Mutating a minibinder against a bacterial toxin 44 domain-containing protein

The target is a bacterial toxin 44 domain-containing protein from Pseudomonadota.

Target sequence: MTKMVAVAGYIWGEMIKNAGSTVVASISTLLTSGGLTYPLNFYDACQLWKAQVGNRKPWDHKRHIKSTYGDWSTDATSGKSYGFDIWSNVHYGYVGRAAGFWTYVLKAGAGHAQLQAGTSPPGYWSRRFKRIGDADFLAAFDDPKDQAAIELGARLWDTYGKTLTVQQLIDAVRADAAALNTK

Starting binder sequence: SEEEIERLVRGKTSSMIPLGERYVAADAEWVKTGDREAFDKTKNQVFPEAFLLLVKNVSAAVQEVEARQ

Backbone model:
Amino acid sequence: MTKMVAVAGYIWGEMIKNAGSTVVASISTLLTSGGLTYPLNFYDACQLWKAQVGNRKPWDHKRHIKSTYGDWSTDATSGKSYGFDIWSNVHYGYVGRAAGFWTYVLKAGAGHAQLQAGTSPPGYWSRRFKRIGDADFLAAFDDPKDQAAIELGARLWDTYGKTLTVQQLIDAVRADAAALNTK
Amino acid sequence: SEEEIERLVRGKTSSMIPLGERYVAADAEWVKTGDREAFDKTKNQVFPEAFLLLVKNVSAAVQEVEARQ
Repeated sequence: MTKMVAVAGYIWGEMIKNAGSTVVASISTLLTSGGLTYPLNFYDACQLWKAQVGNRKPWDHKRHIKSTYGDWSTDATSGKSYGFDIWSNVHYGYVGRAAGFWTYVLKAGAGHAQLQAGTSPPGYWSRRFKRIGDADFLAAFDDPKDQAAIELGARLWDTYGKTLTVQQLIDAVRADAAALNTK
Repeated sequence: SEEEIERLVRGKTSSMIPLGERYVAADAEWVKTGDREAFDKTKNQVFPEAFLLLVKNVSAAVQEVEARQ
């Protein structure tokens, strides 16, 4: 079993487990409850989501994957190495779609979390946004490769739901390697 | 439809431009001064306002779609 296949197996297990979690069910109830209370329902759903994801939250897989599998996981079949962040972002997209969040909201949420984290070096944002007018402001704070992994996770939920197999995950990650954090 | 909601939310994103300008200006000032603490103060002011605007924009888009139904 190659290192890439090992980390994919790990995150697949987390994806299946967490997509079936009680917190996802609670978020789904909030997001499908429309009418006059929808703004409060959406706010509450976002708060439940934020309590699960991000640094030192229950679903902080990025930290675990980096410490357990390292920064890069080699795939002998493709000859590529896959960054540790791919797996956490695929999980984020998959489970977030399972909860009922639109992909746009998930992408904006990831950018918002990156903004809060403040891990970018000085001047990174001022060089990146020399003219303010970006319609996707929040999503723009997130790395495009991270955004691609989130989109992949969302597509995996939309295509397979809970029937997703670990091999389908591996195949999809290999197919998208050019857009992902690979070398 | 997710595409219609996304289109409407994107049309509302101009409301976030002043926050973006403020954040970027603070980042540029951080380069000049090396003062991470001043940057963090601005970030901590922008962060909650950006979240509330996201909630407002998505909620408005959903209500607009429901009104068309």

All structures and binding effects here are computed rather than measured, so read each as a prediction.

1. Q: Binder Ile17 rests against target Ile132 and Gly133, and binder Phe51 against target Tyr43, Cys46, Gln47, Lys50 and His112. Do p.Ile17Glu and p.Phe51Asp together damage the interface? A: Yes, predicted binding suffers, and the starting binder remains the parent sequence. The design has no reliable bound arrangement. Putting acids at two hydrophobic contacts is probably costly, though their effects cannot be separated.

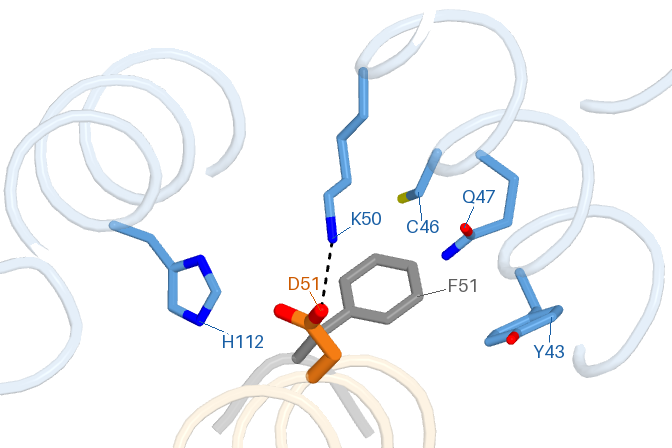
The p.Phe51Asp site, with the old side chain gray, the new one orange, and target Tyr43, Cys46, Gln47, Lys50 and His112 blue. Throughout, dashed lines are the polar contacts of just the one model drawn; the description keeps to bonds found in a majority of the models.

2. Q: Binder Phe47, in the second helix, touches target His112, Leu115 and Gln116, and its backbone hydrogen-bonds to His112. Should p.Phe47Ala be considered a gain-of-binding mutation? A: Yes, the predicted gain is large, and this becomes the parent sequence. Ala47 keeps the hydrogen bond and the Gln116 contact. Target Leu115 gains a backbone hydrogen bond with binder Tyr23 and a contact with binder Val46, suggesting that removing the ring lets neighboring residues settle closer.

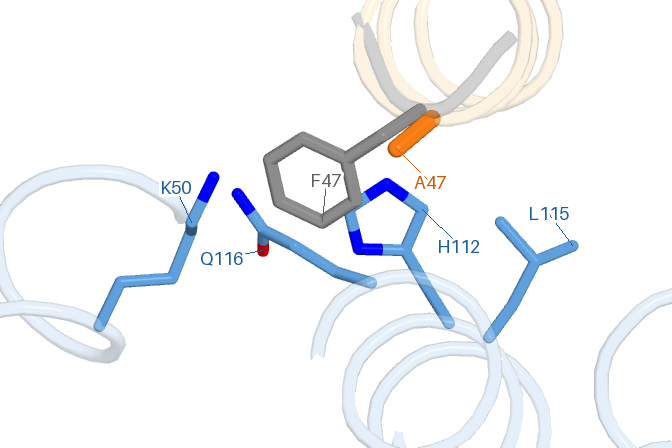
The p.Phe47Ala site with target Lys50, His112, Leu115 and Gln116.

3. Q: Binder Glu6 lies against target Tyr104, while binder Lys43 hydrogen-bonds to the target's Gln116 backbone and touches its Gly118. Is the design with p.Glu6Asp and p.Lys43Tyr a weaker or stronger partner? A: Much weaker, by prediction, so both are dropped. It cannot be placed reliably on the target. Aspartate may be too short, or tyrosine too rigid to replace lysine.

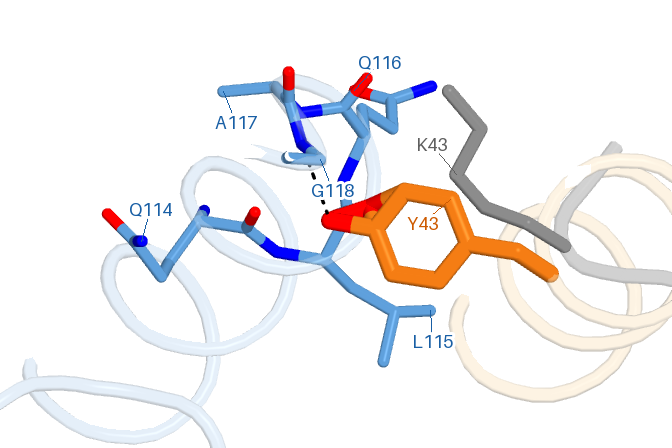
The binder's p.Lys43Tyr site with target Gln114 through Gly118.

4. Q: Binder Thr13 only grazes target Tyr104, Asp134 and Ala135, and binder Arg36 hydrogen-bonds to the target's Gly118 backbone. If my budget covers only improved binders, does p.Thr13Glu with p.Arg36His qualify? A: It qualifies; predicted binding goes up, and both enter the parent sequence. Glu13 hydrogen-bonds to target Tyr104 and the backbone of Asp136 and Phe137, while His36 has no lasting contact. The new bonds plausibly outweigh both the nearby negative charge of Asp136 and some packing lost by binder Val24 and Phe51.

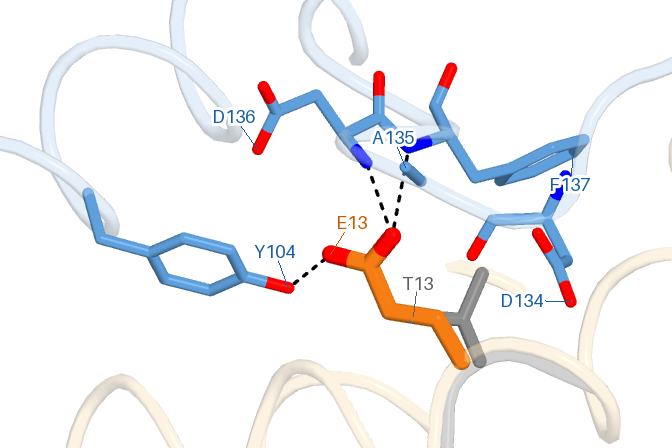
The p.Thr13Glu site with target Tyr104 and Asp134 through Phe137.

5. Q: Binder Ile5 touches target Trp102, and binder Lys43 engages target Gln116 and Gly118. Would p.Ile5Val with p.Lys43Thr harm the interface? A: Yes, binding is expected to suffer, and neither is kept. Val5 still meets Trp102 and Thr43 touches Gln116, but the backbone hydrogen bond and Gly118 contact are gone. Threonine may lack the reach, although the smaller valine could also contribute.

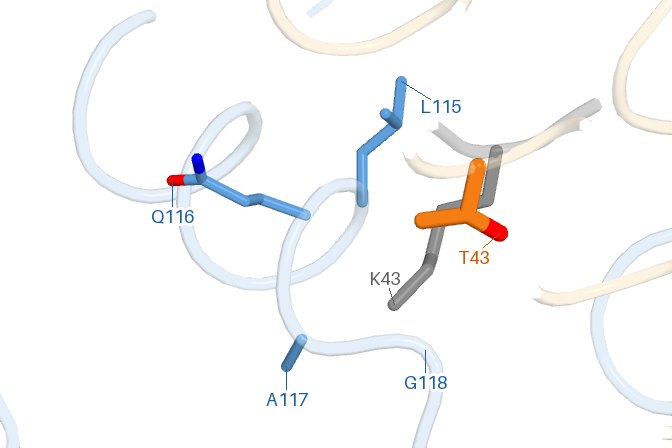
The p.Lys43Thr site with target Leu115 through Gly118.

6. Q: Binder Tyr23 sits among target Leu115, Trp125 and Phe141 and bonds to the Leu115 backbone, while binder Ala47 meets target His112 and Gln116. Is p.Tyr23Thr with p.Ala47His a gain-of-binding design? A: No, it loses heavily in predicted binding, and the parent sequence stands. No dependable bound structure emerges. Losing tyrosine's ring and reach could be responsible, as could restoring bulk at binder position 47.

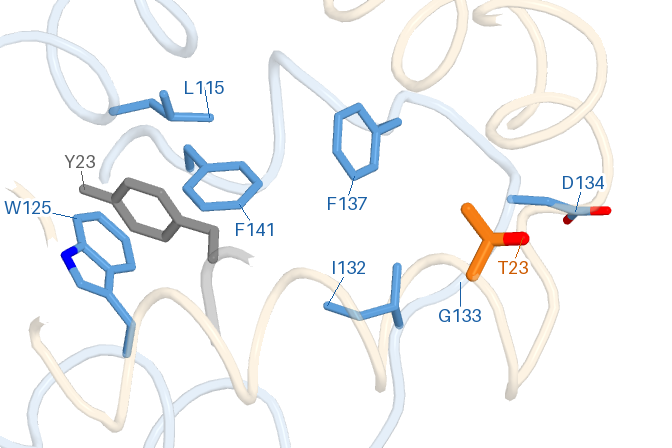
The p.Tyr23Thr site, overlaid on the parent's pose, with target residues including Leu115, Trp125, Phe137 and Phe141.

7. Q: Binder Ala47 touches target Gln116 and bonds through its own backbone to target His112. Does p.Ala47Leu alone make a weaker or stronger partner? A: Far weaker, the prediction suggests, so alanine stays. Leu47 regains phenylalanine's packing against target His112 and Leu115. Despite other added contacts, binder Met16, Glu21 and Tyr23 lose target Leu138, Ile132 and Phe141, respectively. A bulky residue here seems to act as a wedge that unsettles the first helix.

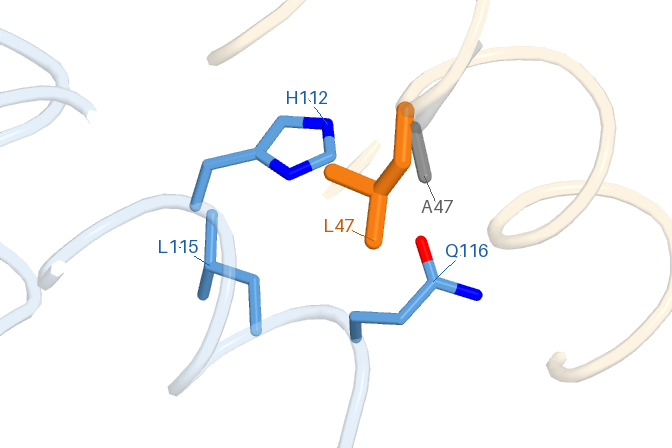
The p.Ala47Leu site with target His112, Leu115 and Gln116.

8. Q: Binder Arg10 touches target Tyr104 and forms a salt bridge with target Asp136, while binder Glu66 skims target Gly34 and Gly35. Does p.Arg10Glu with p.Glu66Leu earn a place in a budget reserved for improvements? A: It doesn't; computed binding goes down, and both are discarded. Glu10 only brushes Tyr104, and Leu66 finds no stable partner. Binder Glu13 also loses its bond to target Phe137, and binder Ile17 its contact with target Ile132. Reversing the charge near Asp136 is the likeliest cause.

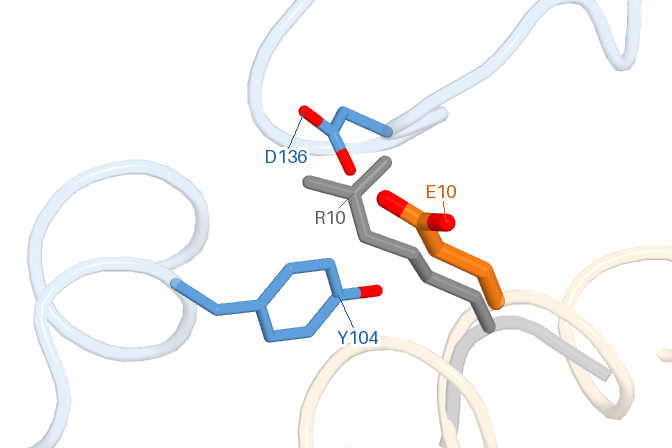
The p.Arg10Glu site with target Tyr104 and Asp136.

9. Q: Binder Ile5, early in the first helix, leans on target Trp102. Can you tell me whether p.Ile5Trp damages the interface? A: No, predicted binding holds about level, and the parent sequence is unchanged. Trp5 meets the same residue, while binder Val9 and Glu13 add contacts with target Trp102 and Phe137, respectively. Isoleucine apparently supplies enough hydrophobic surface already.

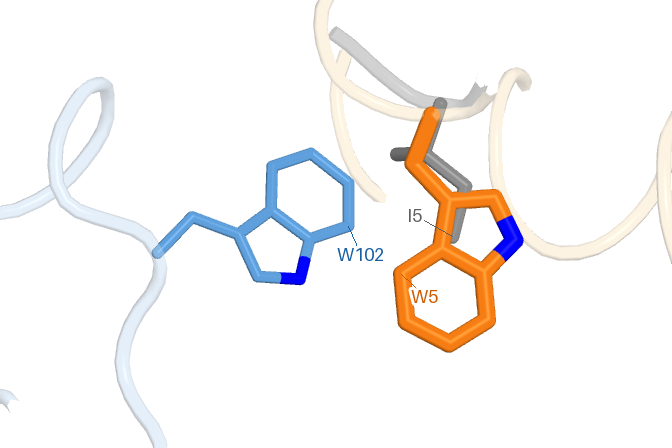
The p.Ile5Trp site with target Trp102.

10. Q: Late in the second helix, binder Ser59 touches target Pro39, and binder Gln63 grazes target Gly35, Leu36 and Pro39. Should p.Ser59Met with p.Gln63Met count as a gain of binding? A: No, the modeled loss is large, and neither is retained. Met59 spreads across target Leu36 through Pro39 and Phe42, Met63 skims target Thr37, and binder Val55 loses target Tyr43. The longer side chain at 59 may prop the helix away, though this pair cannot establish that.

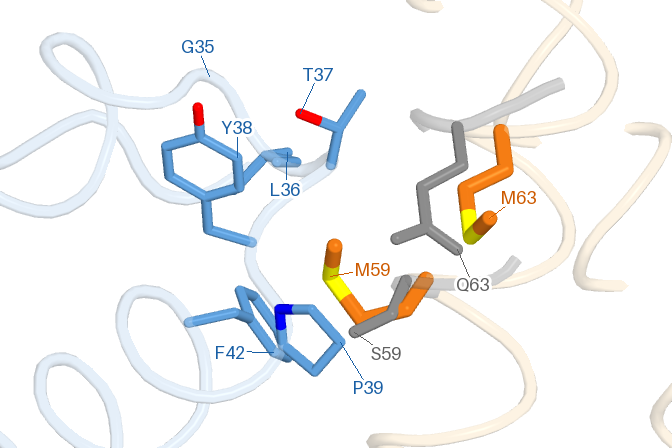
The p.Ser59Met and p.Gln63Met sites with target Gly35 through Pro39 and Phe42.

11. Q: Binder Gly20 has faint contact with target Ile132 and Phe137, as binder Ala28 does with target Ser126. Do p.Gly20Asn and p.Ala28Leu give a weaker or stronger partner? A: Weaker, it appears from the prediction, so both are left behind. Asn20 reaches target Phe129 and Phe137, and Leu28 presses on Ser126, but binder Ile17 and Glu21 both lose target Ile132. The added bulk may displace that loop.

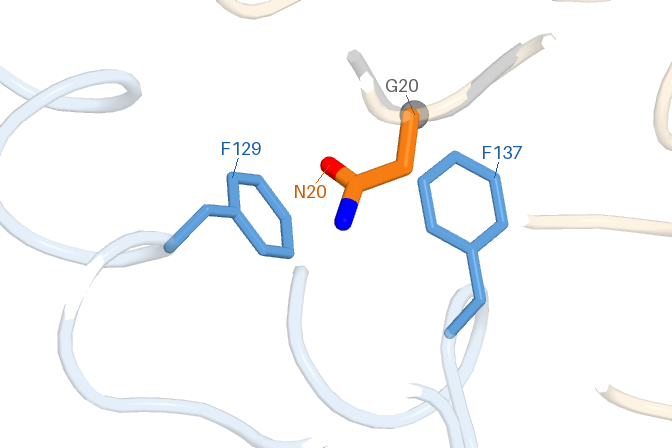
The p.Gly20Asn site with target Phe129 and Phe137.

12. Q: Binder Glu6 touches target Tyr104, and binder Lys43 meets the target's Gln116 backbone and Gly118. I can afford only designs that improve binding, so does p.Glu6Ile with p.Lys43Arg qualify? A: It does; predicted binding rises, and both join the parent sequence. Ile6 contacts target Trp102 as well as Tyr104, although binder Val58 loses Trp102. Arg43 keeps the hydrogen bond and adds packing against Gln116. A hydrophobic residue plausibly suits the aromatic pair and arginine preserves lysine's reach, so either could drive the gain.

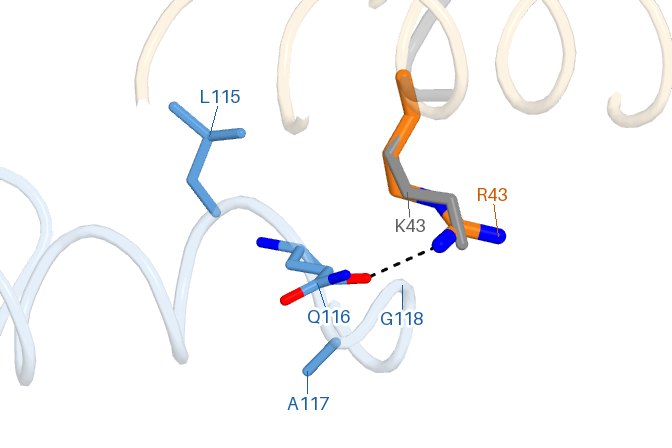
The p.Lys43Arg site with target Leu115 through Gly118.

13. Q: Binder Ser59 sits against target Pro39. Does p.Ser59Phe by itself damage the interface? A: Yes, modeled binding suffers, so serine stays. Phe59 adds target Tyr38 and binder Val58 regains target Trp102, but binder Val62 loses Trp102 and binder Glu13 loses target Ala135. Together with the methionine design, this suggests that there is little room here.

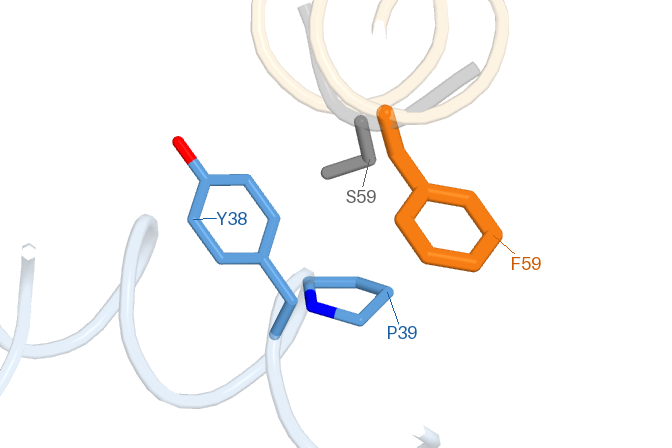
The p.Ser59Phe site with target Tyr38 and Pro39.

14. Q: Binder His36 makes no persistent contact with the target. Is the reversion p.His36Arg a gain-of-binding mutation? A: No, the predicted effect is neutral, and histidine remains. Arg36 restores the bond to the target's Gly118 backbone, while binder Glu13 loses target Ala135. Since this swap matters little, Glu13 probably accounts for the gain in design 4.

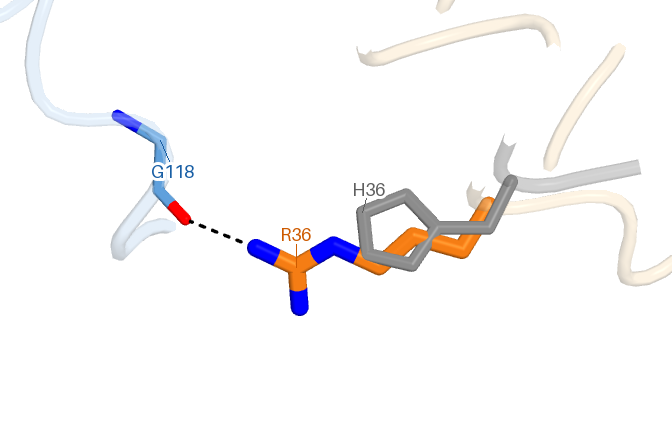
The p.His36Arg site with target Gly118.

15. Q: Binder Leu54 nestles against target Ala108 and Leu138. Is the p.Leu54Phe design a weaker or stronger partner? A: Neither, by prediction, so leucine is kept. Phe54 also reaches target Phe42, Tyr104 and Val105, while binder Glu13 loses its packing against Tyr104. This hydrophobic patch seems to accept either residue, perhaps because gains and losses cancel.

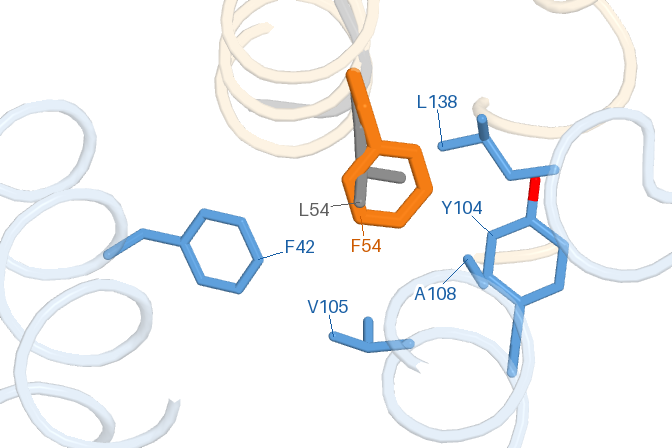
The p.Leu54Phe site with target Phe42, Tyr104, Val105, Ala108 and Leu138.

16. Q: Binder Val9 touches target Tyr104. With funds only for better binders, should I include p.Val9Ala? A: No; computed binding is flat, and valine stays. Ala9 still meets Tyr104, and binder Val58 regains target Trp102. A methyl group appears sufficient here.

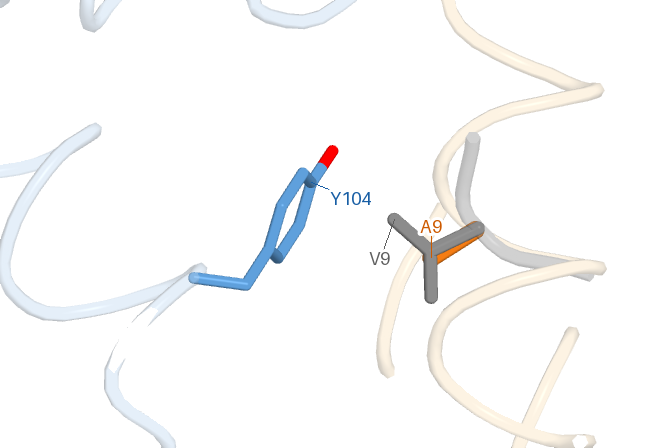
The p.Val9Ala site with target Tyr104.

17. Q: Binder Gln63 only just reaches target Pro39. Would p.Gln63Leu hurt the interface? A: No, binding is expected to stay about the same, and the mutation is not carried forward. Leu63 rests more fully on Pro39, and binder Glu66 hydrogen-bonds to the target's Gly35 backbone. The contacts do not explain the lack of benefit.

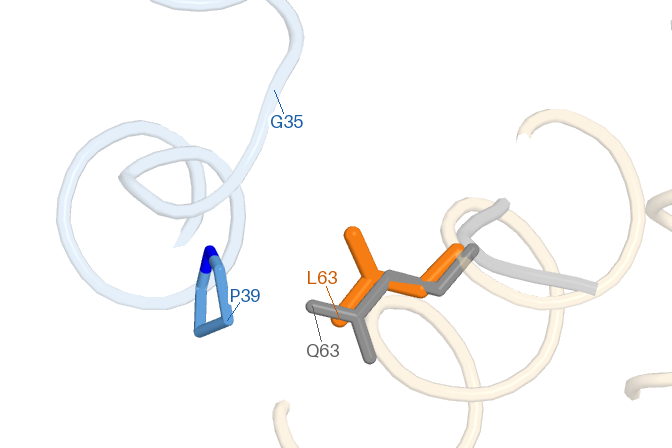
The p.Gln63Leu site with target Gly35 and Pro39.

The best overall is design 12, which carries p.Glu6Ile, p.Thr13Glu, p.Arg36His, p.Lys43Arg and p.Phe47Ala. It is predicted to bind far better than the starting binder, and its interface is modeled with confidence.

Final binder sequence: SEEEIIRLVRGKESSMIPLGERYVAADAEWVKTGDHEAFDKTRNQVAPEAFLLLVKNVSAAVQEVEARQ

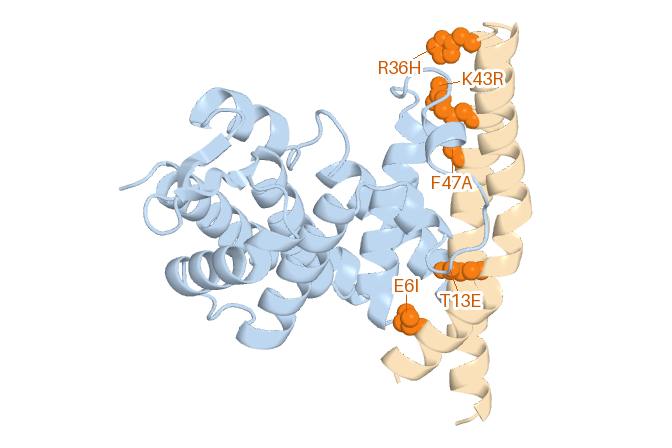
The whole final complex, with the target pale blue, the binder pale orange and side chains that differ from the start as orange spheres.

On the binder's first helix, the predictions favor hydrophobic residues at 5, 6 and 9 against target Trp102 and Tyr104. They also favor Arg10 opposite target Asp136, and Glu13 bonding to target Tyr104 and the backbone of Asp136 and Phe137. The best design keeps hydrophobic Met16 and Ile17, a tiny Gly20, and Tyr23 against target Leu115, Trp125 and Phe141. Binder Asp27, never varied, bonds to the target backbone from Gly123 to Ser126.

On the second helix, the predictions favor a long hydrogen-bond donor at 43, a small residue at 59 and, most clearly, alanine at 47. Binder Phe51, Val55 and either leucine or phenylalanine at 54 supply hydrophobic packing. Extra bulk at 47 or 59 is disfavored even when it adds local contacts. With less certainty, because these mutations come in pairs, the predictions also argue against acids at binder positions 10, 17 and 51, enlarging 20 and 28 together, and removing the ring at 23.